# Side chains at the interface of a minibinder and a BON domain protein

The target is a BON domain-containing protein from Methylobacterium.

Target sequence: MSSDTSLQHRVTAELIWDPAVTSSEIGVTAKDGIVSLSGQVETYDEKMAAEAAARRVYGVKAIVMEIEVDVPLSFKRSDVDIATTAVARLAWNVAVPPDCVSVKVSKGVITLTGEVDHHFQFEAAERELRHLCGVVAVNNLITVRSQVDVAAVSDRISEALDRSWLFDPKTVTVTADGGTVYLGGTVRSMQERREALGAAWASPGTTAVVNSIGVV

Starting binder sequence: SIVEELWDLFLPAATFYEKNKDLSDKERKIVKDIIHSIFDMIDEYADDDNPYYYYAMGYLKKVP

Computed backbone of the complex, before any changes:
């Protein structure tokens, strides 16, 4: 069995066993670690589930998504109905900040734009809408603020560790490059290390944290 | 994931607690207990690198 044929079989098996992938009409091809998924599914959620299933398989280097979402006639919704529901759903979701996200709908495709402070807000907006009836795709173009206020992060860490830096040397260092926060230095316990990491994630604009804090 | 599902329960509860200043002492205790129970489950299922644990930990400080 060739490596390409073995990969195709493993991806096919993963799709068959995944309860979120119910269509038997998904075609799989594999060449040099590139997996192409083709066919038709009834919902955007199933299309995304198929991609996730394929991505979990060892040896997959890239996925070519050729699956089309073909909404059954009884579940079709007008773009106005989709937009109305999307706006309402986002307004009700506490994880989506008010007035930060704009919705555009065209031919069943939802496009999200705007700027949010935290990555979980970006994810929440998309997750809320991917299950809507009649949706063909969600194109999430929301940007996450990627400018971190290093002084604010440092102050949060100091407060969390209950230290007075006026009389004690700082033992935790903070730098940033865009949305990536770099933590270094030392703390006295794993709990203090977790508190510093939590302060970094709580800061607006953090999209990643590199935690190099040692425990002494 | 189970941590993301727990987060979807945690954040509304924590937000409700923070924004509703006219709750009775009994009501505040019930909501606080629910928030802490959800956090304990997030703590149990989250790996060390899961940002949702740290988001929840930050919000928990607003639930004294």
């Amino acid at each position: 069995m060739s490596s390409d044929t073995s990969l195709q079989h493993r991806v096919t098996a993963e799709l068959i066993w995944d309860p979120a992938v119910t269509s038997s009409e998904i075609g799989v091809t594999a060449k040099d670690g590139i997996v192409s998924l083709s066919g038709q599914v009834e919902t955007y959620d199933e299309k995304m589930a198929a991609e996730a299933a394929a991505r979990r398989v060892y040896g997959v280097k890239a996925i070519v998504m050729e699956i089309e979402v073909d909404v059954p006639l009884s579940f079709k919704r007008s773009d106005v109905d989709i937009a109305t529901t999307a706006v309402a759903r986002l307004a009700w979701n506490v994880a989506v900040p008010p007035d930060c996200v704009s919705v555009k709908v065209s031919k069943g495709v939802i496009t999200l734009t705007g700027e949010v402070d935290h990555h979980f807000q970006f994810e929440a907006a998309e997750r809320e809408l991917r299950h809507l009836c009649g949706v063909v795709a969600v194109n999430n173009l929301i940007t996450v603020r990627s400018q971190v206020d290093v002084a604010a992060v440092s102050d949060r860490i100091s407060e969390a560790l209950d230290r007075s830096w006026l009389f004690d040397p700082k033992t935790v260092t903070v730098t940033a490059d865009g949305g990536t926060v770099y933590l270094g230095g030392t703390v006295r316990s794993m709990q203090e290390r977790r508190e510093a990491l939590g302060a970094a994630w709580a800061s607006p604009g953090t999209t990643a944290v590199v935690n190099s804090i040692g425990v002494v | 994931s189970i941590v993301e599902e727990l987060w979807d329960l945690f954040l509304p509860a924590a937000t409700f607690y923070e924004k509703n200043k006219d709750l009775s002492d009994k009501e505040r205790k019930i909501v606080k207990d629910i928030i802490h129970s959800i956090f304990d489950m997030i703590d149990e299922y989250a790996d060390d690198d899961n940002p949702y644990y740290y988001y929840a930990m930050g919000y928990l400080k607003k639930v004294p």

All structures and effects described here are a model's predictions, unverified by experiment.

## The binder's first and third helices

The first step changes binder proline 12 to leucine in helix 1 and proline 51 to leucine in helix 3. The starting design has no reliable placement on the target, so neither proline has known partners. Carrying both substitutions, the binder is predicted to be weaker, and the start remains the running best. The variant cannot be placed either, leaving the loss unexplained.

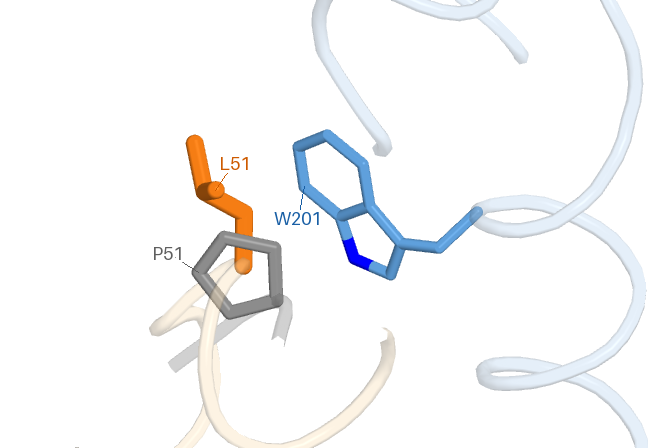
Proline 51 to leucine beside target Trp201, with the old side chain in gray, the new one in orange and the target in blue. Dashes in these pictures mark polar contacts in a single prediction; the text goes by what most predictions agree on, which may be fewer bonds.

The next step changes threonine 15 to isoleucine in helix 1 and tyrosine 54 to threonine in helix 3, again with no known contacts. The pair is likely detrimental to binding and is dropped. Without a dependable binding mode, neither substitution can be blamed.

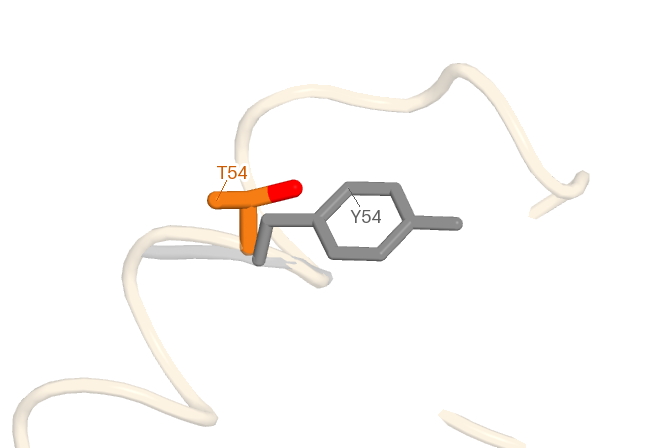
Tyrosine 54 to threonine, with the old binder overlaid on the new pose and no target residue near enough to draw.

Two charged binder residues, their partners also unknown, change next: aspartate 8 to tyrosine in helix 1 and lysine 61 to leucine in helix 3. Grafting these onto the running best is predicted to improve its grip, and both are kept. The binder now takes a definite position. Tyr8 lies against target Ala95, Ala124 and Arg127 and hydrogen-bonds to the backbone of Phe120, while Leu61 meets target Ala160 and Glu195. Added nonpolar packing at either site could explain the gain.

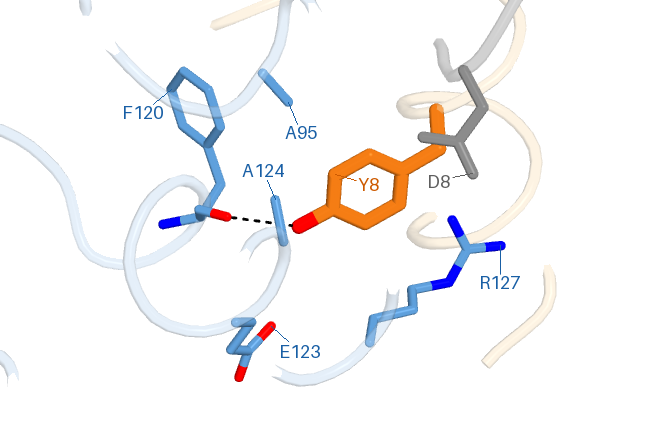
Aspartate 8 to tyrosine among target Ala95, Phe120, Glu123, Ala124 and Arg127.

Binder Trp7 rests on target Phe120, whereas the terminal Pro64 has no lasting partner. With tryptophan 7 to valine and proline 64 to asparagine, the binder's hold is expected to loosen, so neither is kept. The model can no longer place the binder reliably, perhaps because valine is too short to cover the target's ring.

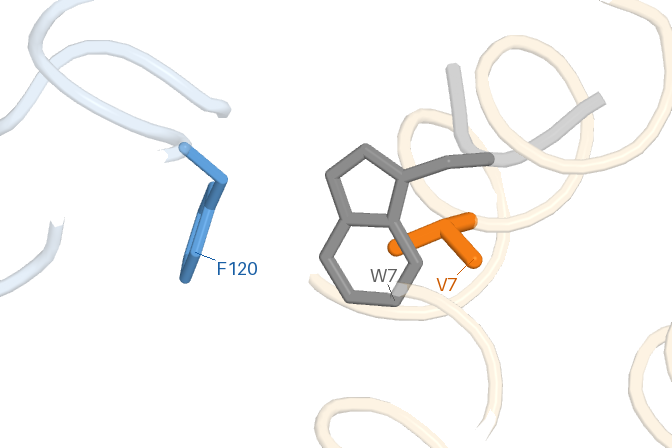
Tryptophan 7 to valine beside target Phe120.

## Helix 3 near target Glu195 and Trp201

Leucine 61 to histidine alters the binder residue lying against target Ala160 and Glu195. This variant is expected to bind about as well as the running best, which keeps leucine. His61 only grazes Glu195. Elsewhere, binder Leu11 leaves target Phe120, and binder Lys62 moves away from the like-charged target Arg156. These effects may cancel, or the packing at position 61 may matter little.

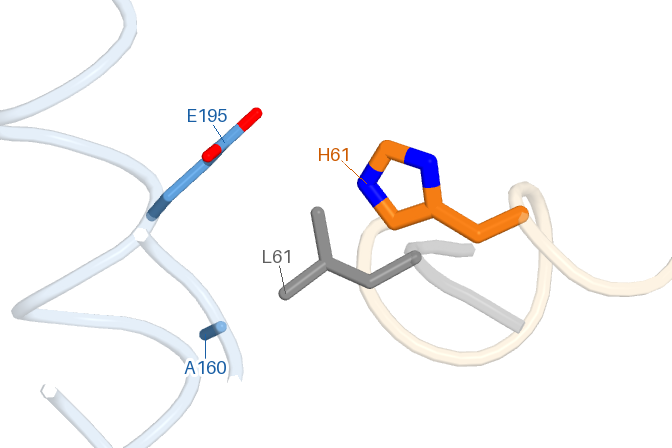
Leucine 61 to histidine near target Ala160 and Glu195.

Binder Pro51 sits against target Trp201. Carrying proline 51 to glutamate, the binder is no different in predicted strength, and proline stays. Glu51 still meets the indole ring, suggesting that its methylene groups can stand in for the proline ring.

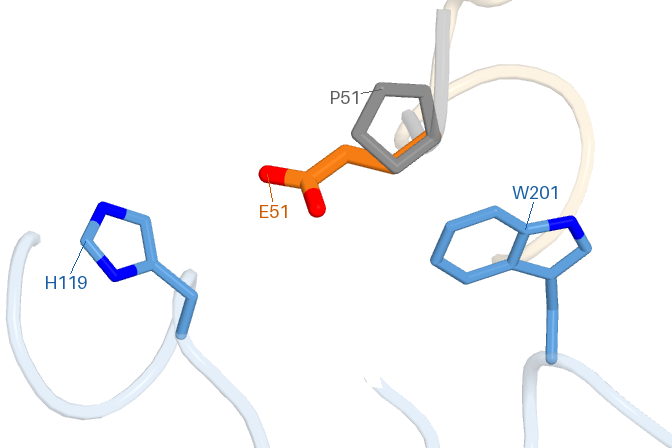
Proline 51 to glutamate near target His119 and Trp201.

## Around target Phe120 and Val94

This step pairs tryptophan 7 to phenylalanine with glutamate 18 to phenylalanine, both in helix 1. Trp7 covers target Phe120, and Glu18 makes no persistent contact. The pair is expected to be strongly beneficial for binding and joins the running best. Phe7 keeps the Phe120 contact, Phe18 brushes target Val94, and the binder shifts. Its Thr15 now meets target Trp92 and hydrogen-bonds to the Val94 backbone, its Tyr8 trades target Ala95 for Glu123, and its Leu11 loses some packing. The gain may come from this reseating more than from either ring's own contacts.

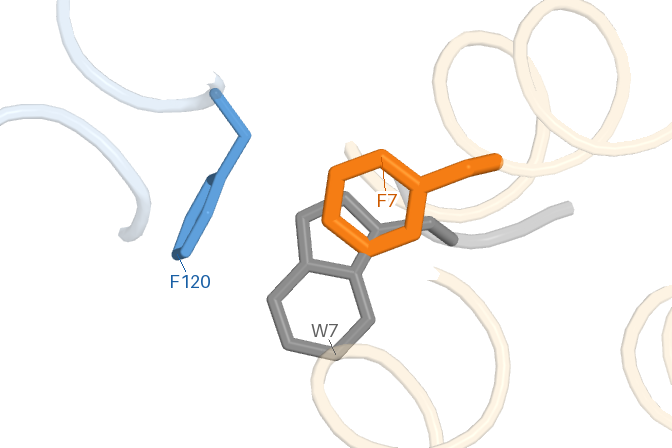
Tryptophan 7 to phenylalanine beside target Phe120.

Binder Glu5 forms a salt bridge with target Arg127, and binder Phe7 leans on target Phe120. Grafting glutamate 5 to leucine and phenylalanine 7 to tyrosine onto the running best is predicted to loosen its grip greatly, and both are discarded. No trustworthy pose remains. Leucine cannot pair with a charge, and the tyrosine hydroxyl may be costly to bury, so either could be responsible.

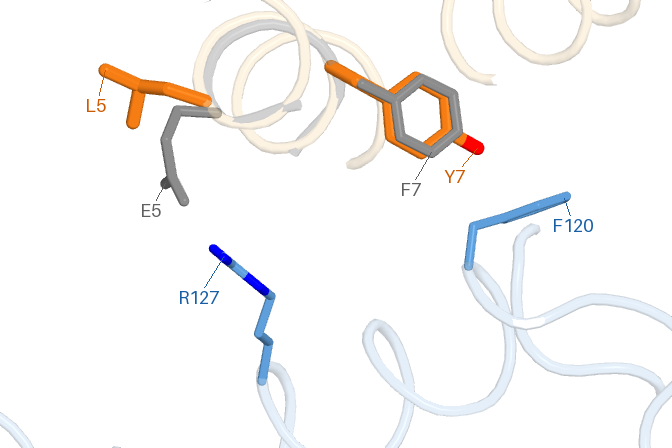
Phenylalanine 7 to tyrosine and glutamate 5 to leucine near target Phe120 and Arg127, with the variant overlaid on the earlier design's pose.

In helix 3, Tyr52 skims target His119 and Phe120, and Tyr53 just reaches target Arg194. With tyrosine 52 to serine and tyrosine 53 to glutamine, the hold is expected to loosen sharply, so the tyrosines stay. The binder's placement becomes uncertain. Such light contacts hardly explain so large a loss, and the rings may also support the binder's own fold.

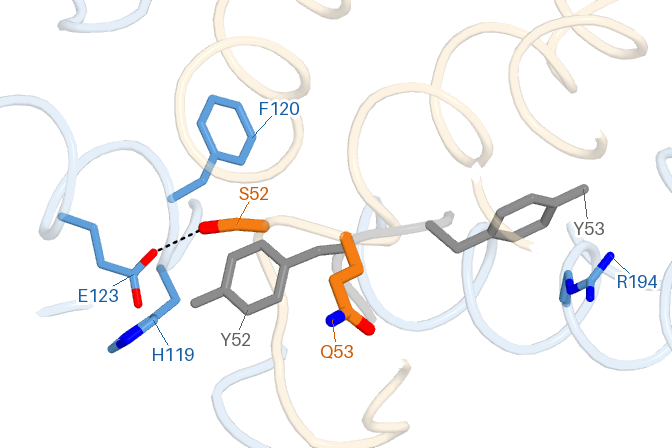
Tyrosine 52 to serine and tyrosine 53 to glutamine near target His119, Phe120, Glu123 and Arg194.

Next come leucine 11 to phenylalanine in helix 1 and tyrosine 55 to glutamine in helix 3. Leu11 touches target Ala95, while Tyr55 nestles among target His118, Phe120 and Trp201. The variant is expected to bind far less avidly than the running best and is set aside. It has no clear binding mode. Glutamine probably cannot fill that aromatic niche, though a bulkier residue 11 might also crowd the target's loop.

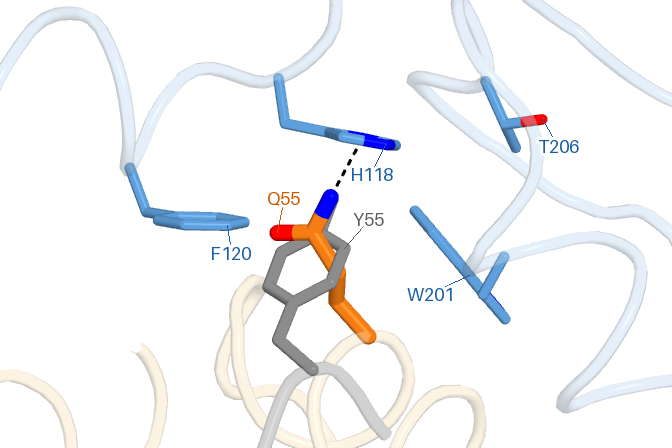
Tyrosine 55 to glutamine among target His118, Phe120, Trp201 and Thr206.

Tyrosine 8 to phenylalanine removes only a hydroxyl from the binder ring lying on target Phe120, Glu123 and Arg127. Carrying it, the binder is predicted to be stronger, and it becomes the running best. Phe8 retains those partners and adds Ala124, while binder Lys19 gains a hydrogen bond to the backbone of target Trp92. Charged side chains have nonpolar stems, and a plain ring seems to settle better against those of Glu123 and Arg127.

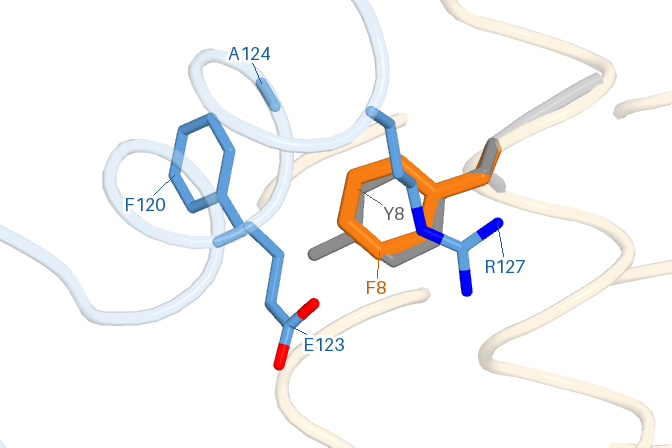
Tyrosine 8 to phenylalanine among target Phe120, Glu123, Ala124 and Arg127.

## The target helices bearing Ala202 and Arg127

Phe16 in helix 1 lightly touches target Trp92, and Gly58 in helix 3 has no regular partner. Together, phenylalanine 16 to isoleucine and glycine 58 to methionine are likely beneficial for binding, and both are carried forward. Ile16 remains marginal, while Met58 reaches target Ala202, although binder Lys19 and Tyr59 give up interactions with target Val94. Methionine may fill a gap and steady the helix better than glycine, but its effect is not isolated.

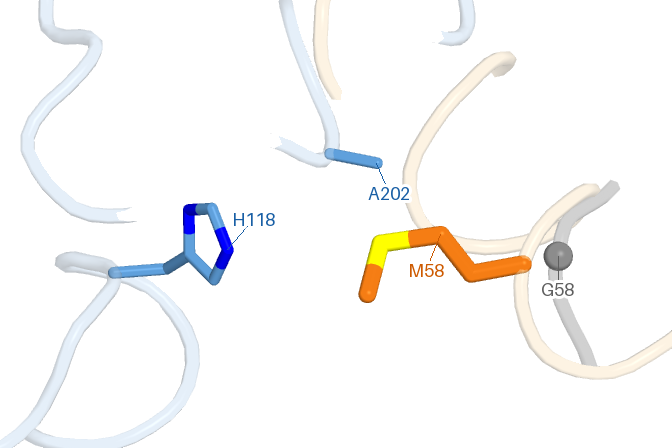
Glycine 58 to methionine near target His118 and Ala202.

Glutamate 5 to tryptophan and proline 51 to isoleucine replace the binder's partners for target Arg127 and Trp201, respectively. Grafting them onto the running best greatly weakens its modelled grip, and neither is retained. Trp5 finds no lasting contact. Ile51 still meets Trp201, but binder Tyr55 loses its packing there. The missing salt bridge, the disturbed aromatic cluster or both could account for the drop.

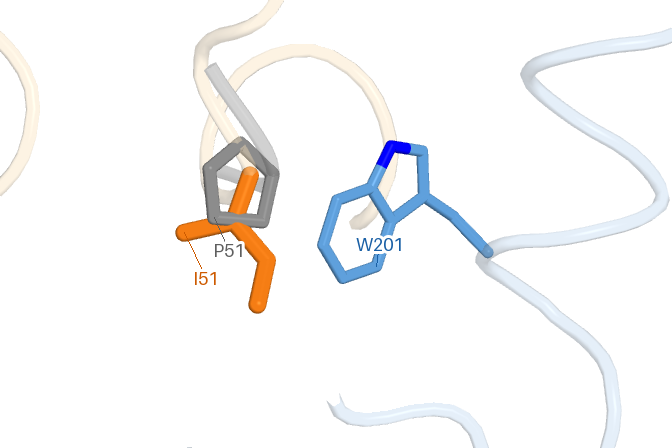
Proline 51 to isoleucine beside target Trp201.

Binder Phe8 spans the target helix from Phe120 to Arg127, while Ala14, further along helix 1, scarcely reaches target Val94. With phenylalanine 8 to aspartate and alanine 14 to tyrosine, the hold is predicted to loosen severely, and the running best stands. Tyr14 lies against Val94. Asp8 forms a salt bridge with Arg127, but binder Glu5 loses its own, and binder Lys19 loses its bond to target Trp92. Exchanging one salt bridge for another probably does little to repay the lost ring packing.

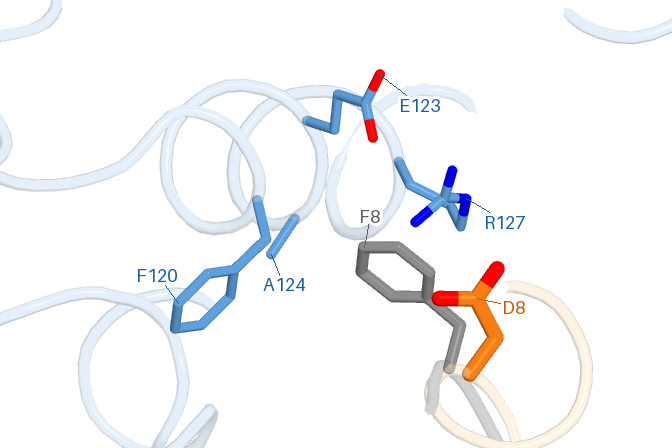
Phenylalanine 8 to aspartate among target Phe120, Glu123, Ala124 and Arg127.

## Target Trp92 and the adjoining loop

Binder Thr15 fits against target Trp92 and Val94 and bonds to the latter's backbone, while binder Pro51 rests on target Trp201. The variant with threonine 15 to asparagine and proline 51 to glutamine is predicted to bind less avidly and is not kept. Asn15 preserves the hydrogen bond but packs against Trp92 and Asn93, and Gln51 only skims Trp201. The binder shifts, pulling its Tyr54 off target Leu197 and Gly198. Lost packing seems to outweigh new polar contacts, including a salt bridge from binder Glu4 to target Arg127.

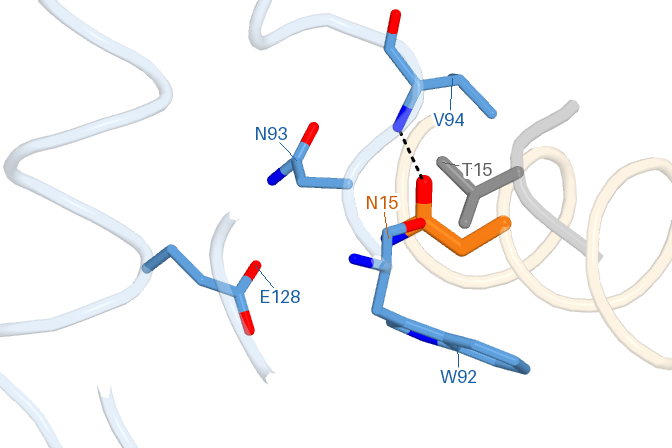
Threonine 15 to asparagine near target Trp92, Asn93, Val94 and Glu128.

Asn20, in the loop after helix 1, grazes target Trp92. Carrying asparagine 20 to tryptophan, the binder is expected to be about as strong as before, so asparagine stays. Trp20 does make fuller contact with Trp92, but packing from a possibly mobile loop may be worth little.

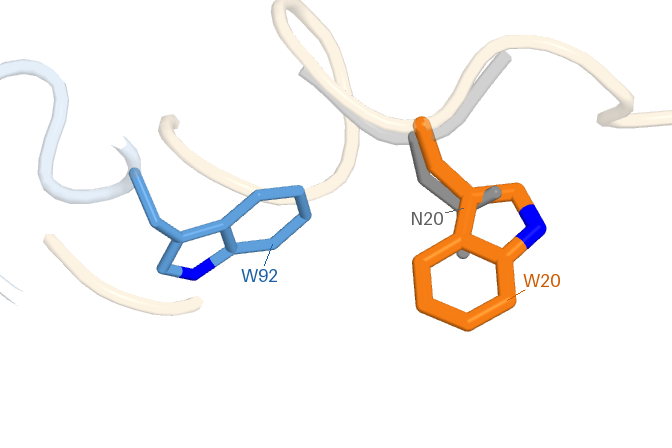
Asparagine 20 to tryptophan beside target Trp92.

Binder Phe18 now sits against target Val94, with Asn20 still at the edge of target Trp92. Phenylalanine 18 to tyrosine with asparagine 20 to glutamate is likely very detrimental to binding, and the pair is dropped. Glu20 presses on Trp92, but Tyr18 leaves the target. Binder Thr15 loses its Trp92 packing and backbone bond, and binder Leu11 parts from target Ala95. Either substitution may have unseated helix 1 from the loop.

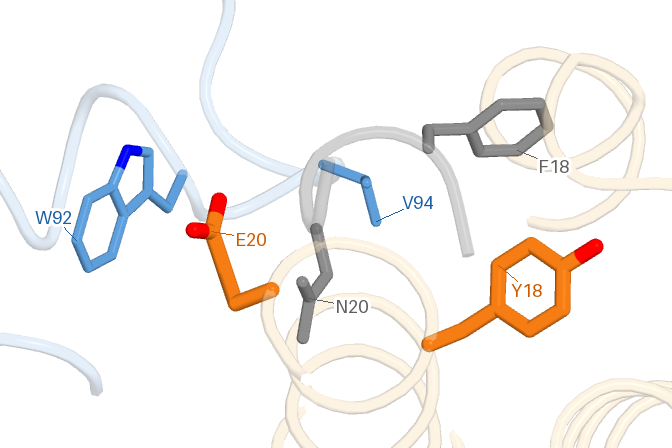
Asparagine 20 to glutamate and phenylalanine 18 to tyrosine near target Trp92 and Val94.

Isoleucine 16 to phenylalanine is tried with lysine 19 to phenylalanine. Binder Ile16 brushes target Trp92, while Lys19 lies along that ring and hydrogen-bonds to the backbones of target Ala91 and Trp92. Grafting on the pair is predicted to loosen the grip greatly, so the running best is unchanged. Phe16 meets Trp92, but Phe19 finds no stable partner, and binder Glu5 and Leu11 lose their contacts. Since earlier running bests carry Phe16, the likelier cause is the loss of lysine's hydrogen-bonding amine.

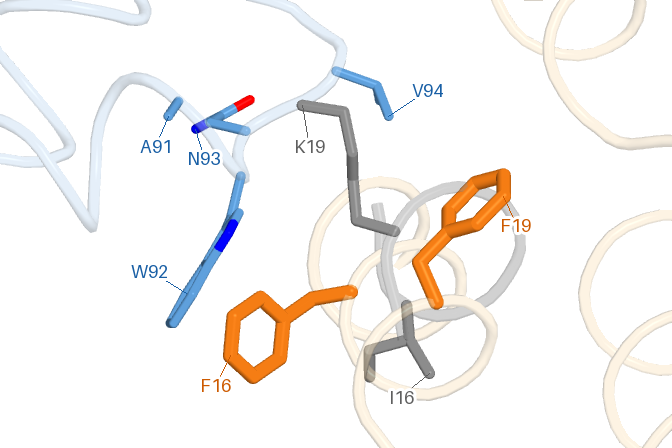
Lysine 19 to phenylalanine and isoleucine 16 to phenylalanine near target Ala91, Trp92, Asn93 and Val94.

## The interface as a whole

The best design overall differs from the start at Phe7, Phe8, Ile16, Phe18, Met58 and Leu61. It has a confidently modelled interface and is predicted to bind far better than the start.

Final binder sequence: SIVEELFFLFLPAATIYFKNKDLSDKERKIVKDIIHSIFDMIDEYADDDNPYYYYAMMYLLKVP

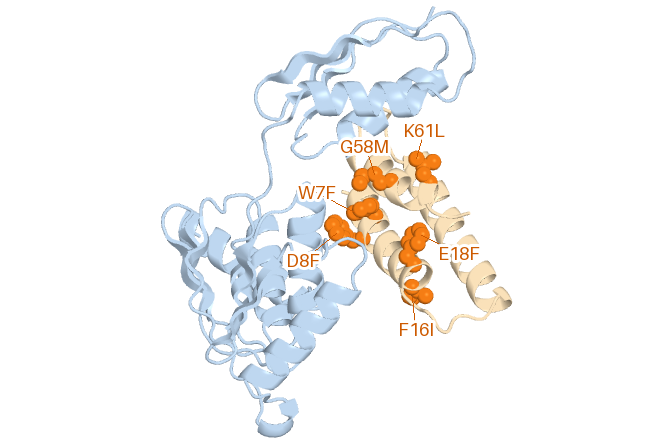
The whole final complex, with the target in pale blue, the binder in pale orange and the side chains that differ from the start as orange spheres.

On binder helix 1, the predictions favor phenylalanine at positions 7 and 8 against the target helix bearing Phe120, with Glu5 pairing with target Arg127. Around target Trp92, Val94 and Ala95, they favor nonpolar packing from binder Leu11 and Phe18, together with hydrogen bonds from Thr15 and Lys19 to the target backbone.

On helix 3, they favor keeping the tyrosines. Binder Tyr54 and Tyr55 share target Trp201, Tyr53 meets target Arg194, and Tyr59 bridges target Val94 and Phe120. A nonpolar side chain at position 58 covers target Ala202. Binder positions 20, 51 and 61 each tolerate a lone substitution without predicted gain.

The predictions argue against small or polar replacements for the interface rings, hydroxyls on binder rings 7, 8 and 18, and hydrophobic replacements for Glu5 or Lys19. Of these warnings, only the hydroxyl at position 8 is tested alone, and the others are inferred from paired substitutions.